Redesigning a nanobody against SufT

The target is the Fe-S protein maturation auxiliary factor SufT, from Bacteroidota.

Target sequence: MRKRTNEEQNIFELLKGVIDPELMINIIDLGLVYDIRHKPAEEKIEVEITLTSPGCPMGDVIIEDAKQLIENHFRNFKVEILLVWEPAWNKEMLSEAGKKALGSI

Starting nanobody, numbered sequentially along the chain: QVQLVESGGGLVQPGGSLRLSCAASGSTSRAFMMGWYRQAPGEQRESVASMFDDGTAIYADSVKGRFTISRDNAKNTVALQMNSLKPEDTAVYYCHARFLLRGRPVDYWGQGTQVTVSS

The two are predicted to dock like this:
């Protein structure tokens, strides 16, 4: 596992503001964020995100919200949210808070 | 309807301090994220500081160590203590709150309050 830079950790924490609207759980606690790459020399931020299933109808909403949230914090950076399917998401990727929130639904 | 009411802006000398405050009214639920954005003339609006309802705070690098965000979840209020102010902090500051409405995040914005840092 690659260590996050300080700015990548800030992006990680910021993404707690992005909620999966079907599950009402943030995408960090769901384990949907697979990678964050802060590339200051290129003025780019790349985030790899998955969804709990390929049929999730709210995927575009999640992706656009994540993009806007990061762009509002990191002015002048081009933000790309990349939807990825490998590895497939599973319930072991939930945080402890995510397991608690999902179990109470 | 949720309404955000800001206060505390004004004119201050470099090195001075101001405290901004904002209250969200019109909702019985707690905002899960509240914060402050700012926009200087001719520039894009930028995030200044945000705080989640669990107390996690995120600051722009340009304000770390000088600004402190705080909130009262029970009252849906957020404040920004701004110390060691610089001319480059001059901007309109906007209160922001994010709520969940029927499972969807919904953002609300205040009208803005002017902060001017000048000799």
């Amino acid at each position: 596992m690659r260590k996050r830079t300080n700015e990548e950790q800030n992006i990680f924490e910021l993404l707690k503001g992005v909620i999966d609207p079907e599950l009402m759980i943030n995408i960090i606690d769901l384990g949907l964020v697979y990678d964050i790459r802060h590339k200051p020399a290129e003025e780019k931020i790349e985030v790899e995100i998955t969804l709990t299933s390929p049929g999730c109808p709210m995927g575009d909403v999640i992706i656009e919200d994540a993009k806007q949230l990061i762009e509002n914090h990191f002015r002048n950076f081009k933000v790309e949210i990349l939807l990825v399917w490998e590895p497939a998401w599973n319930k072991e990727m939930l945080s402890e808070a995510g397991k608690k929130a999902l179990g109470s639904i | 309807q949720v309404q955000l009411v800001e206060s505390g802006g004004g004119l201050v000398q470099p090195g001075g301090s101001l405290r901004l405050s904002c209250a969200a009214s019109g909702s019985t639920s707690r905002a899960f994220m509240m914060g402050w954005y700012r926009q200087a003339p001719g520039e894009q609006r930028e995030s200044v500081a945000s705080m989640f309802d669990d107390g996690t705070a995120i600051y722009a690098d340009s304000v770390k160590g000088r600004f402190t965000i705080s909130r009262d979840n029970a009252k849906n209020t957020v404040a920004l203590q701004m110390n060691s102010l610089k001319p480059e902090d001059t901007a309109v500051y906007y209160c922001h709150a994010r709520f969940l409405l029927r499972g969807r995040p919904v953002d609300y914005w205040g009208q803005g309050t002017q902060v001017t840092v000048s000799s």

The structures and binding outcomes here are all predictions, with no experimental measurements behind them.

The first variant changes D to Q at position 107 of the starting nanobody, our initial template. This CDR3 aspartate has no stable contact with the target. The predicted verdict is reduced binding. The glutamine finds no partner either, so the contacts don't explain the drop, and the template stays.

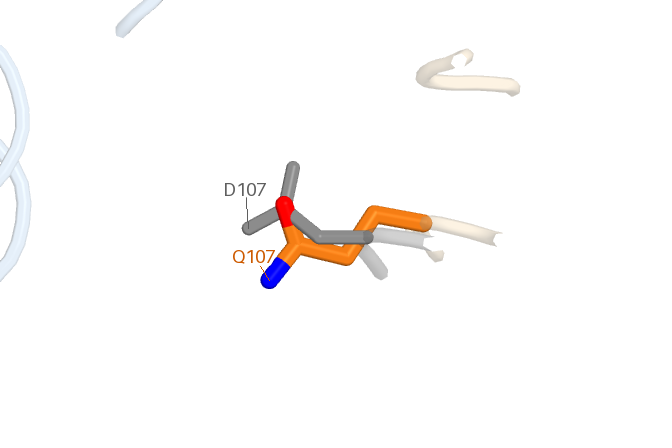
D to Q at binder position 107, with the old side chain in gray and the new in orange; target residues, otherwise blue, are too distant to appear. Dashes in these pictures mark polar contacts in a single prediction; the text goes by what most predictions agree on, which may be fewer bonds.

Next come three changes together: A to T at position 57 and I to L at 58, in CDR2, and L to E at 101, in CDR3. Only I58 has steady contacts, resting against the target's E13 and L14. With these applied, binding is presumably about the same. L58 adds the target's N10, while T57 and E101 stay clear. Elsewhere the binder gains contacts with target K16, D65 and L69 but loses some framework contacts with N72 and R75. These may cancel out, and the variant is set aside.

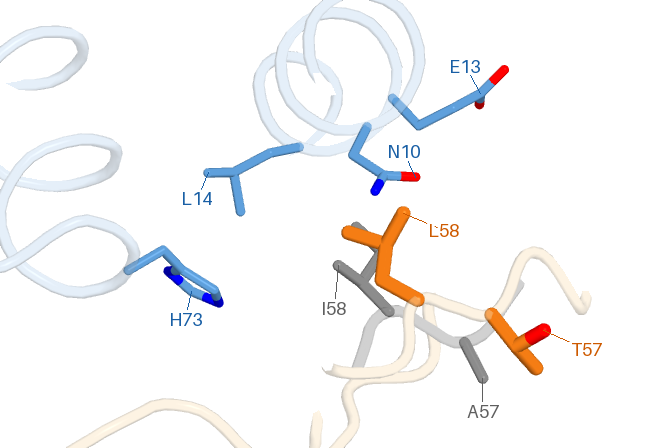
I to L at 58 and A to T at 57, with target N10, E13, L14 and H73.

Now R to L at position 98, in CDR3. The arginine forms a hydrogen bond to the backbone of target G17 and a salt bridge with target D65. The effect on binding is a probable impairment. The variant has no reliable placement on the target, plausibly because leucine can make neither polar interaction.

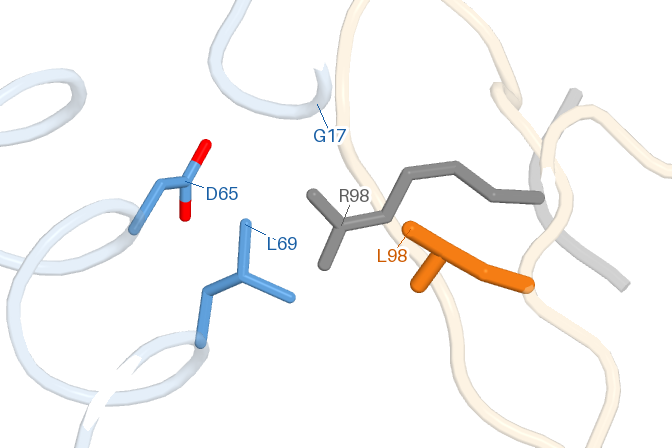
R to L at 98, with target G17, D65 and L69.

Another variant combines T to S at position 56, I to L at 58 and L to E at 101. In CDR2, T56 only grazes target E13 and I58 lies against E13 and L14, while L101 has no steady partner. The short version: likely better binding, and this becomes the template.

S56 hydrogen-bonds to target K16, L58 sits against N10 and L14, and E101 remains unengaged. The binder's D54 also gains a salt bridge to K16, its M33 meets L69 and its P105 meets D65, though framework Y37 and S47 lose contacts with N72. The paired polar contacts to K16 may help. The earlier triple shared two of these changes, which hints that serine at 56 or keeping alanine at 57 matters, but no change is tested alone.

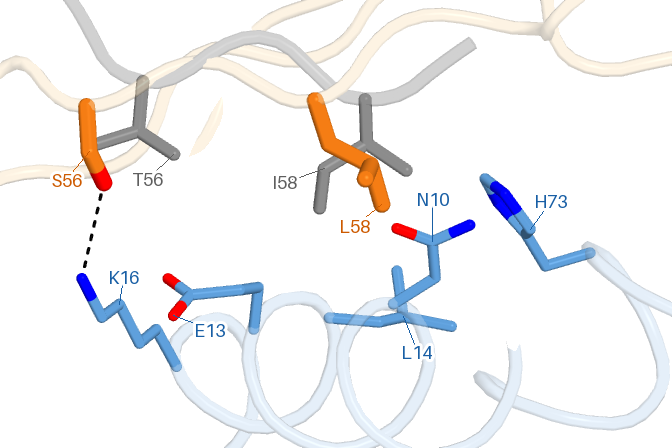
I to L at 58 and T to S at 56, with target N10, E13, L14, K16 and H73.

On this template, F goes to I at position 52. The CDR2 phenylalanine covers the target's E13, L14, K16 and G17. The change likely makes the nanobody a much looser binder. Isoleucine reaches only L14 and K16, and binder S56 loses its hydrogen bond, although Y37 regains target N72. A broad, flat ring probably fits this stretch of helix better than a short, branched chain.

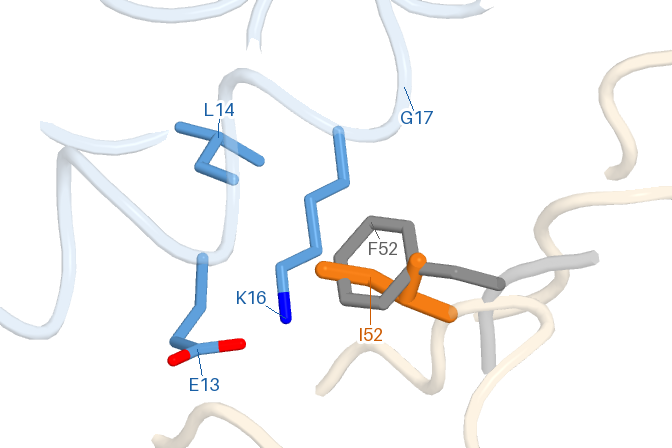
F to I at 52, with target E13, L14, K16 and G17.

CDR1 has a phenylalanine too, lying against target G17 and I19, and here we examine F to V at position 32. Predicted binding is diminished. Valine keeps I19 but loses G17. Glycine has no side chain, so it may take a large residue to reach the backbone it leaves exposed.

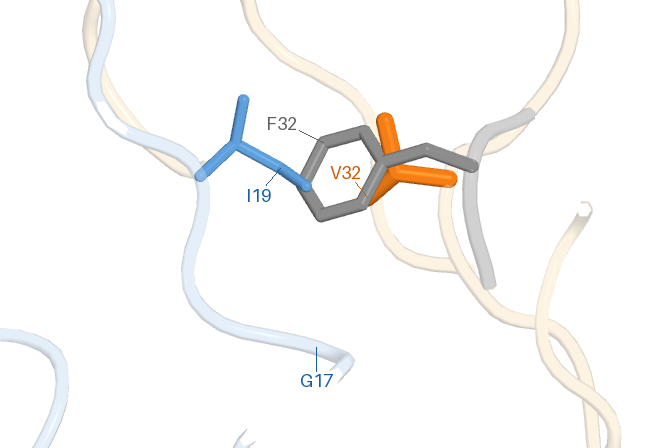
F to V at 32, with target G17 and I19.

The next variant takes F to K at position 32, F to V at 52 and G to E at 103. The two rings together cover target E13, L14, K16, G17 and I19, while G103 in CDR3 just brushes P21 and M58. The computed verdict is sharply reduced binding, with no trustworthy bound structure. Losing both rings is a plausible cause, given the single changes, but the blame can't be divided among the three.

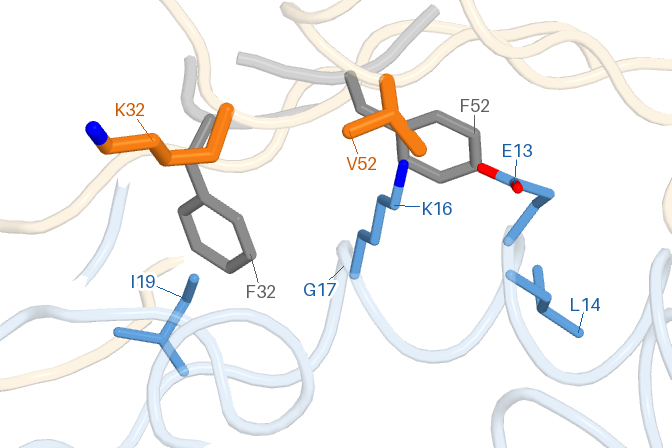
F to V at 52 and F to K at 32, with target E13, L14, K16, G17 and I19.

Then R to A at position 98. In the current template, the arginine leans on target L69 as well as bonding to G17 and D65. With alanine in place, binding is presumably greatly reduced. No dependable complex emerges. A methyl group offers neither the charge nor the reach that these contacts seem to need.

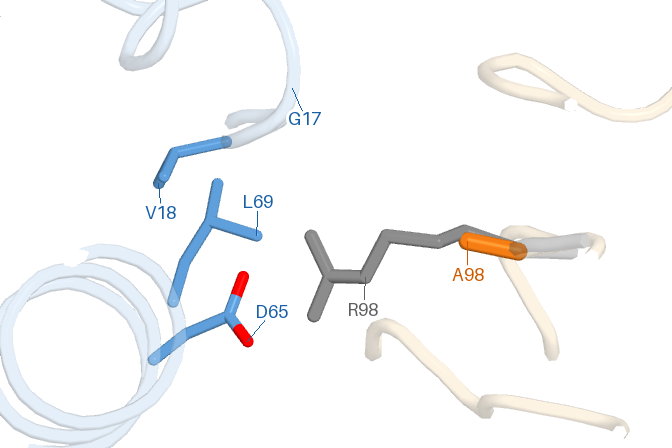
R to A at 98, laid onto the template's pose, with target G17, V18, D65 and L69.

D to G at position 54 replaces the CDR2 aspartate that forms a salt bridge with target K16. The result is a probable impairment of binding. Glycine makes no lasting contact, and binder S56 lets go of K16 too. The aspartate may hold the lysine where the serine can reach it, or glycine may loosen the loop.

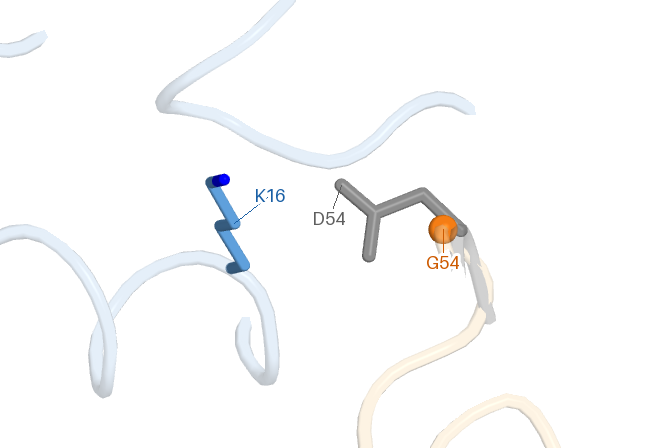
D to G at 54, with target K16.

R to K at position 104 alters a CDR3 residue that only skims target V61. The short version: likely little change in binding. Lysine has no steady contact, and there was apparently little to lose in a swap that keeps the charge. The template retains arginine.

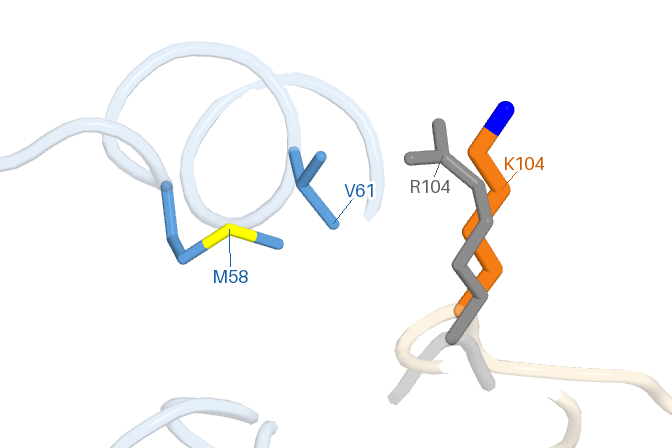
R to K at 104, with target M58 and V61.

R to Q at position 98 again concerns the arginine that links target G17, D65 and L69. This likely makes a much looser binder than the template, and the model cannot place it with confidence. Glutamine can donate hydrogen bonds, but it is shorter and neutral. Together with leucine and alanine, it suggests that the site wants both length and positive charge.

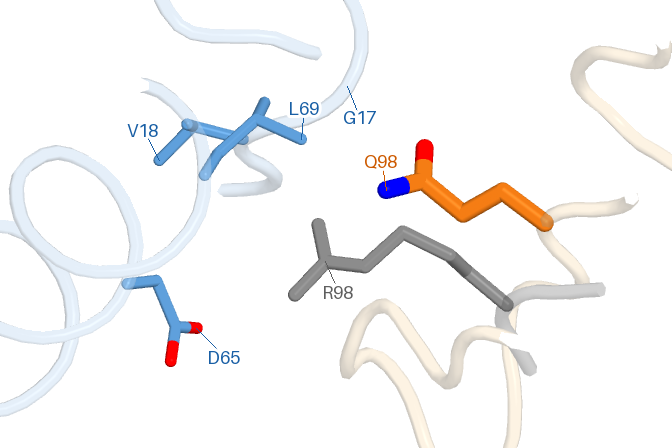
R to Q at 98, with target G17, V18, D65 and L69.

Here we examine L to Q at position 58, where leucine nestles against target N10 and L14. Modelled binding is greatly diminished. Glutamine hydrogen-bonds to the backbone of N10, and binder Y37 picks up target H73, but the packing against L14 is gone. One new hydrogen bond appears to be poor compensation for that nonpolar fit.

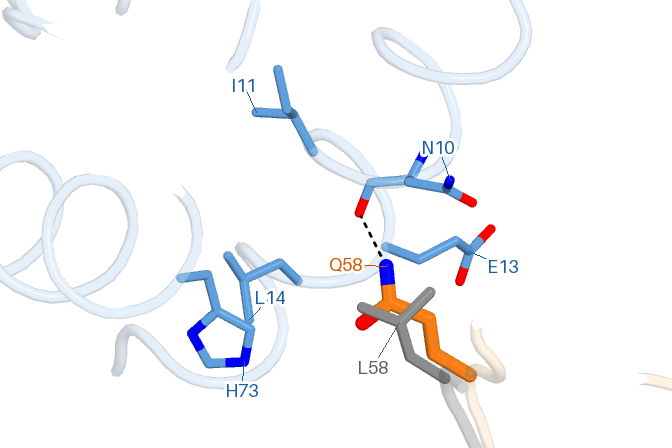
L to Q at 58, with target N10, I11, E13, L14 and H73.

M to I at position 33 changes the CDR1 residue that rests on target L69. The predicted verdict is sharply reduced binding, with no convincing bound arrangement. Both residues are hydrophobic, so shape is the likely issue: methionine is long and flexible, whereas isoleucine branches next to the backbone.

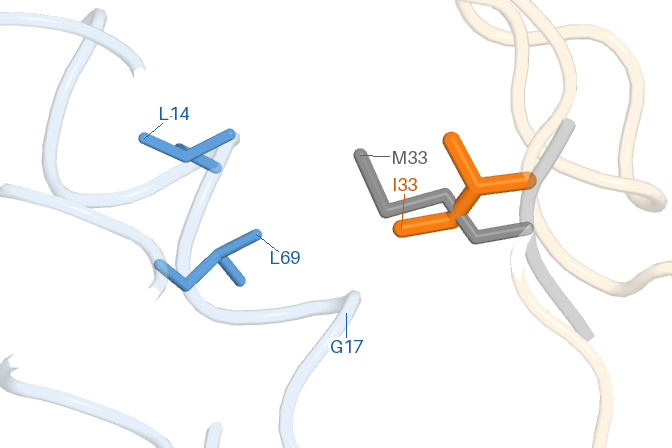
M to I at 33, with target L14, G17 and L69.

D to Q at position 107 returns, now on the template carrying S56, L58 and E101. The aspartate still has no stable target contact. With the change applied, binding is presumably enhanced, and the variant becomes the template. This time Q107 hydrogen-bonds to target N72. The intervening changes may have shifted the binder enough to bring the two amides together, which shows how a change's effect can depend on its background.

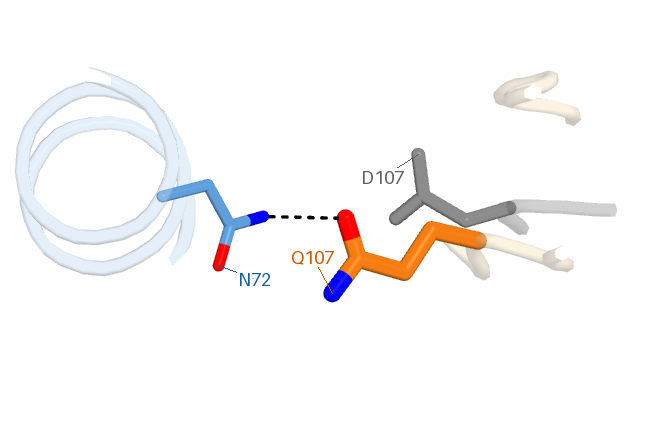
D to Q at 107, with target N72.

The next variant joins S to D at position 56, L to M at 58 and R to D at 98. S56 bonds to target K16, L58 contacts N10 and L14, and R98 engages G17, D65 and L69. The effect on binding is a probable severe impairment, and no credible complex forms. A negative charge facing target D65 is the obvious suspect, given the other results at 98, but the changes at 56 and 58 can't be judged separately.

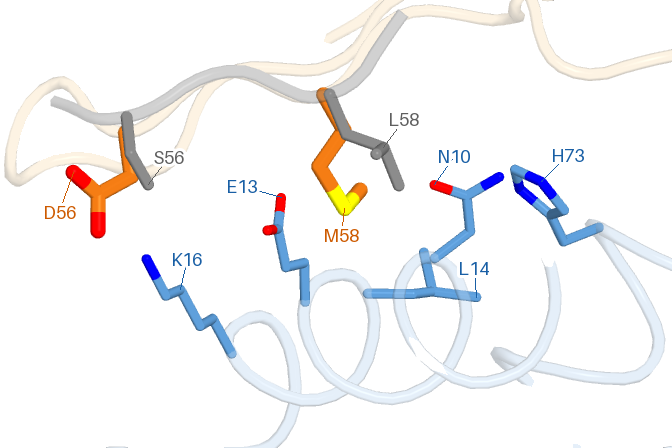
L to M at 58 and S to D at 56, laid onto the template's pose, with target N10, E13, L14, K16 and H73.

F to Y at position 52 adds a hydroxyl to the ring that spans target E13, L14, K16 and G17. The short version: likely much worse binding. Tyrosine hydrogen-bonds to the backbone of E13 and keeps K16 and G17, but loses L14. Binder L58 also loses target N10, and even separating binder D61 from the like-charged target E7 doesn't make up for it. The hydroxyl probably displaces the ring, suggesting that aromatic character alone is not enough.

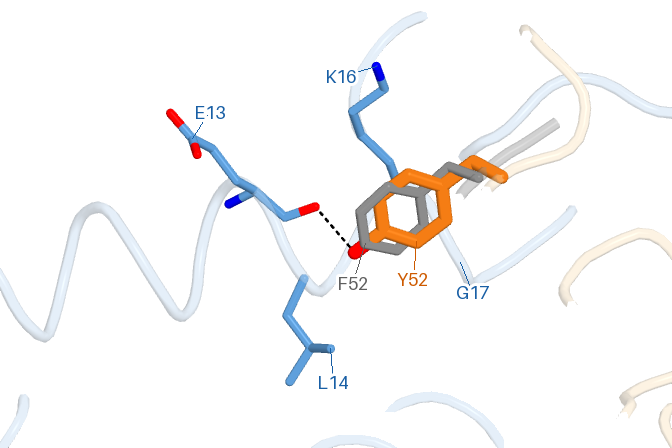
F to Y at 52, with target E13, L14, K16 and G17.

The best design carries four changes: T to S at 56, I to L at 58, L to E at 101 and D to Q at 107. It is predicted to bind far better than the starting nanobody, with moderate confidence in the modelled interface.

Final sequence: QVQLVESGGGLVQPGGSLRLSCAASGSTSRAFMMGWYRQAPGEQRESVASMFDDGSALYADSVKGRFTISRDNAKNTVALQMNSLKPEDTAVYYCHARFLERGRPVQYWGQGTQVTVSS

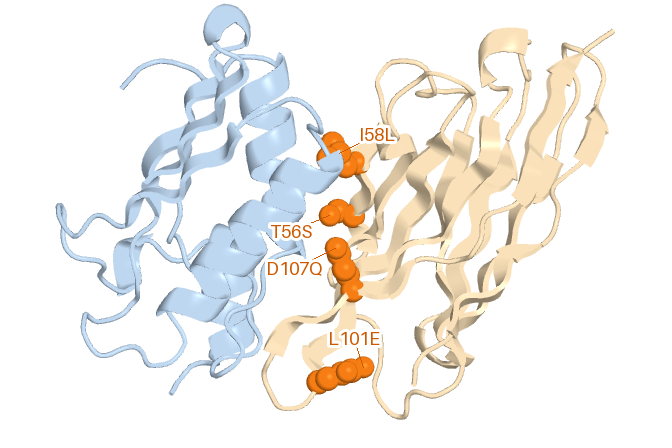
The final complex, with the target in pale blue, the binder in pale orange and the changed side chains as orange spheres.

Against SufT, the predictions favor a binder that covers the surface from L14 to I19 with well-fitted nonpolar side chains: phenylalanines at binder positions 32 and 52, and leucine at 58. They favor a flexible methionine at 33 against target L69 and, strongly, an arginine at 98 bridging target G17 and D65. Target K16 is well served by the binder's D54 and S56, and in that setting Q107 adds a hydrogen bond to target N72. Binder position 104 tolerates either arginine or lysine.

The changes the predictions disfavor are shrinking either ring, branching at 33, removing the acid at 54 and giving up the long, positive side chain at 98. They also argue against trading packing on target L14 for a hydrogen bond, as tyrosine at 52 and glutamine at 58 both do.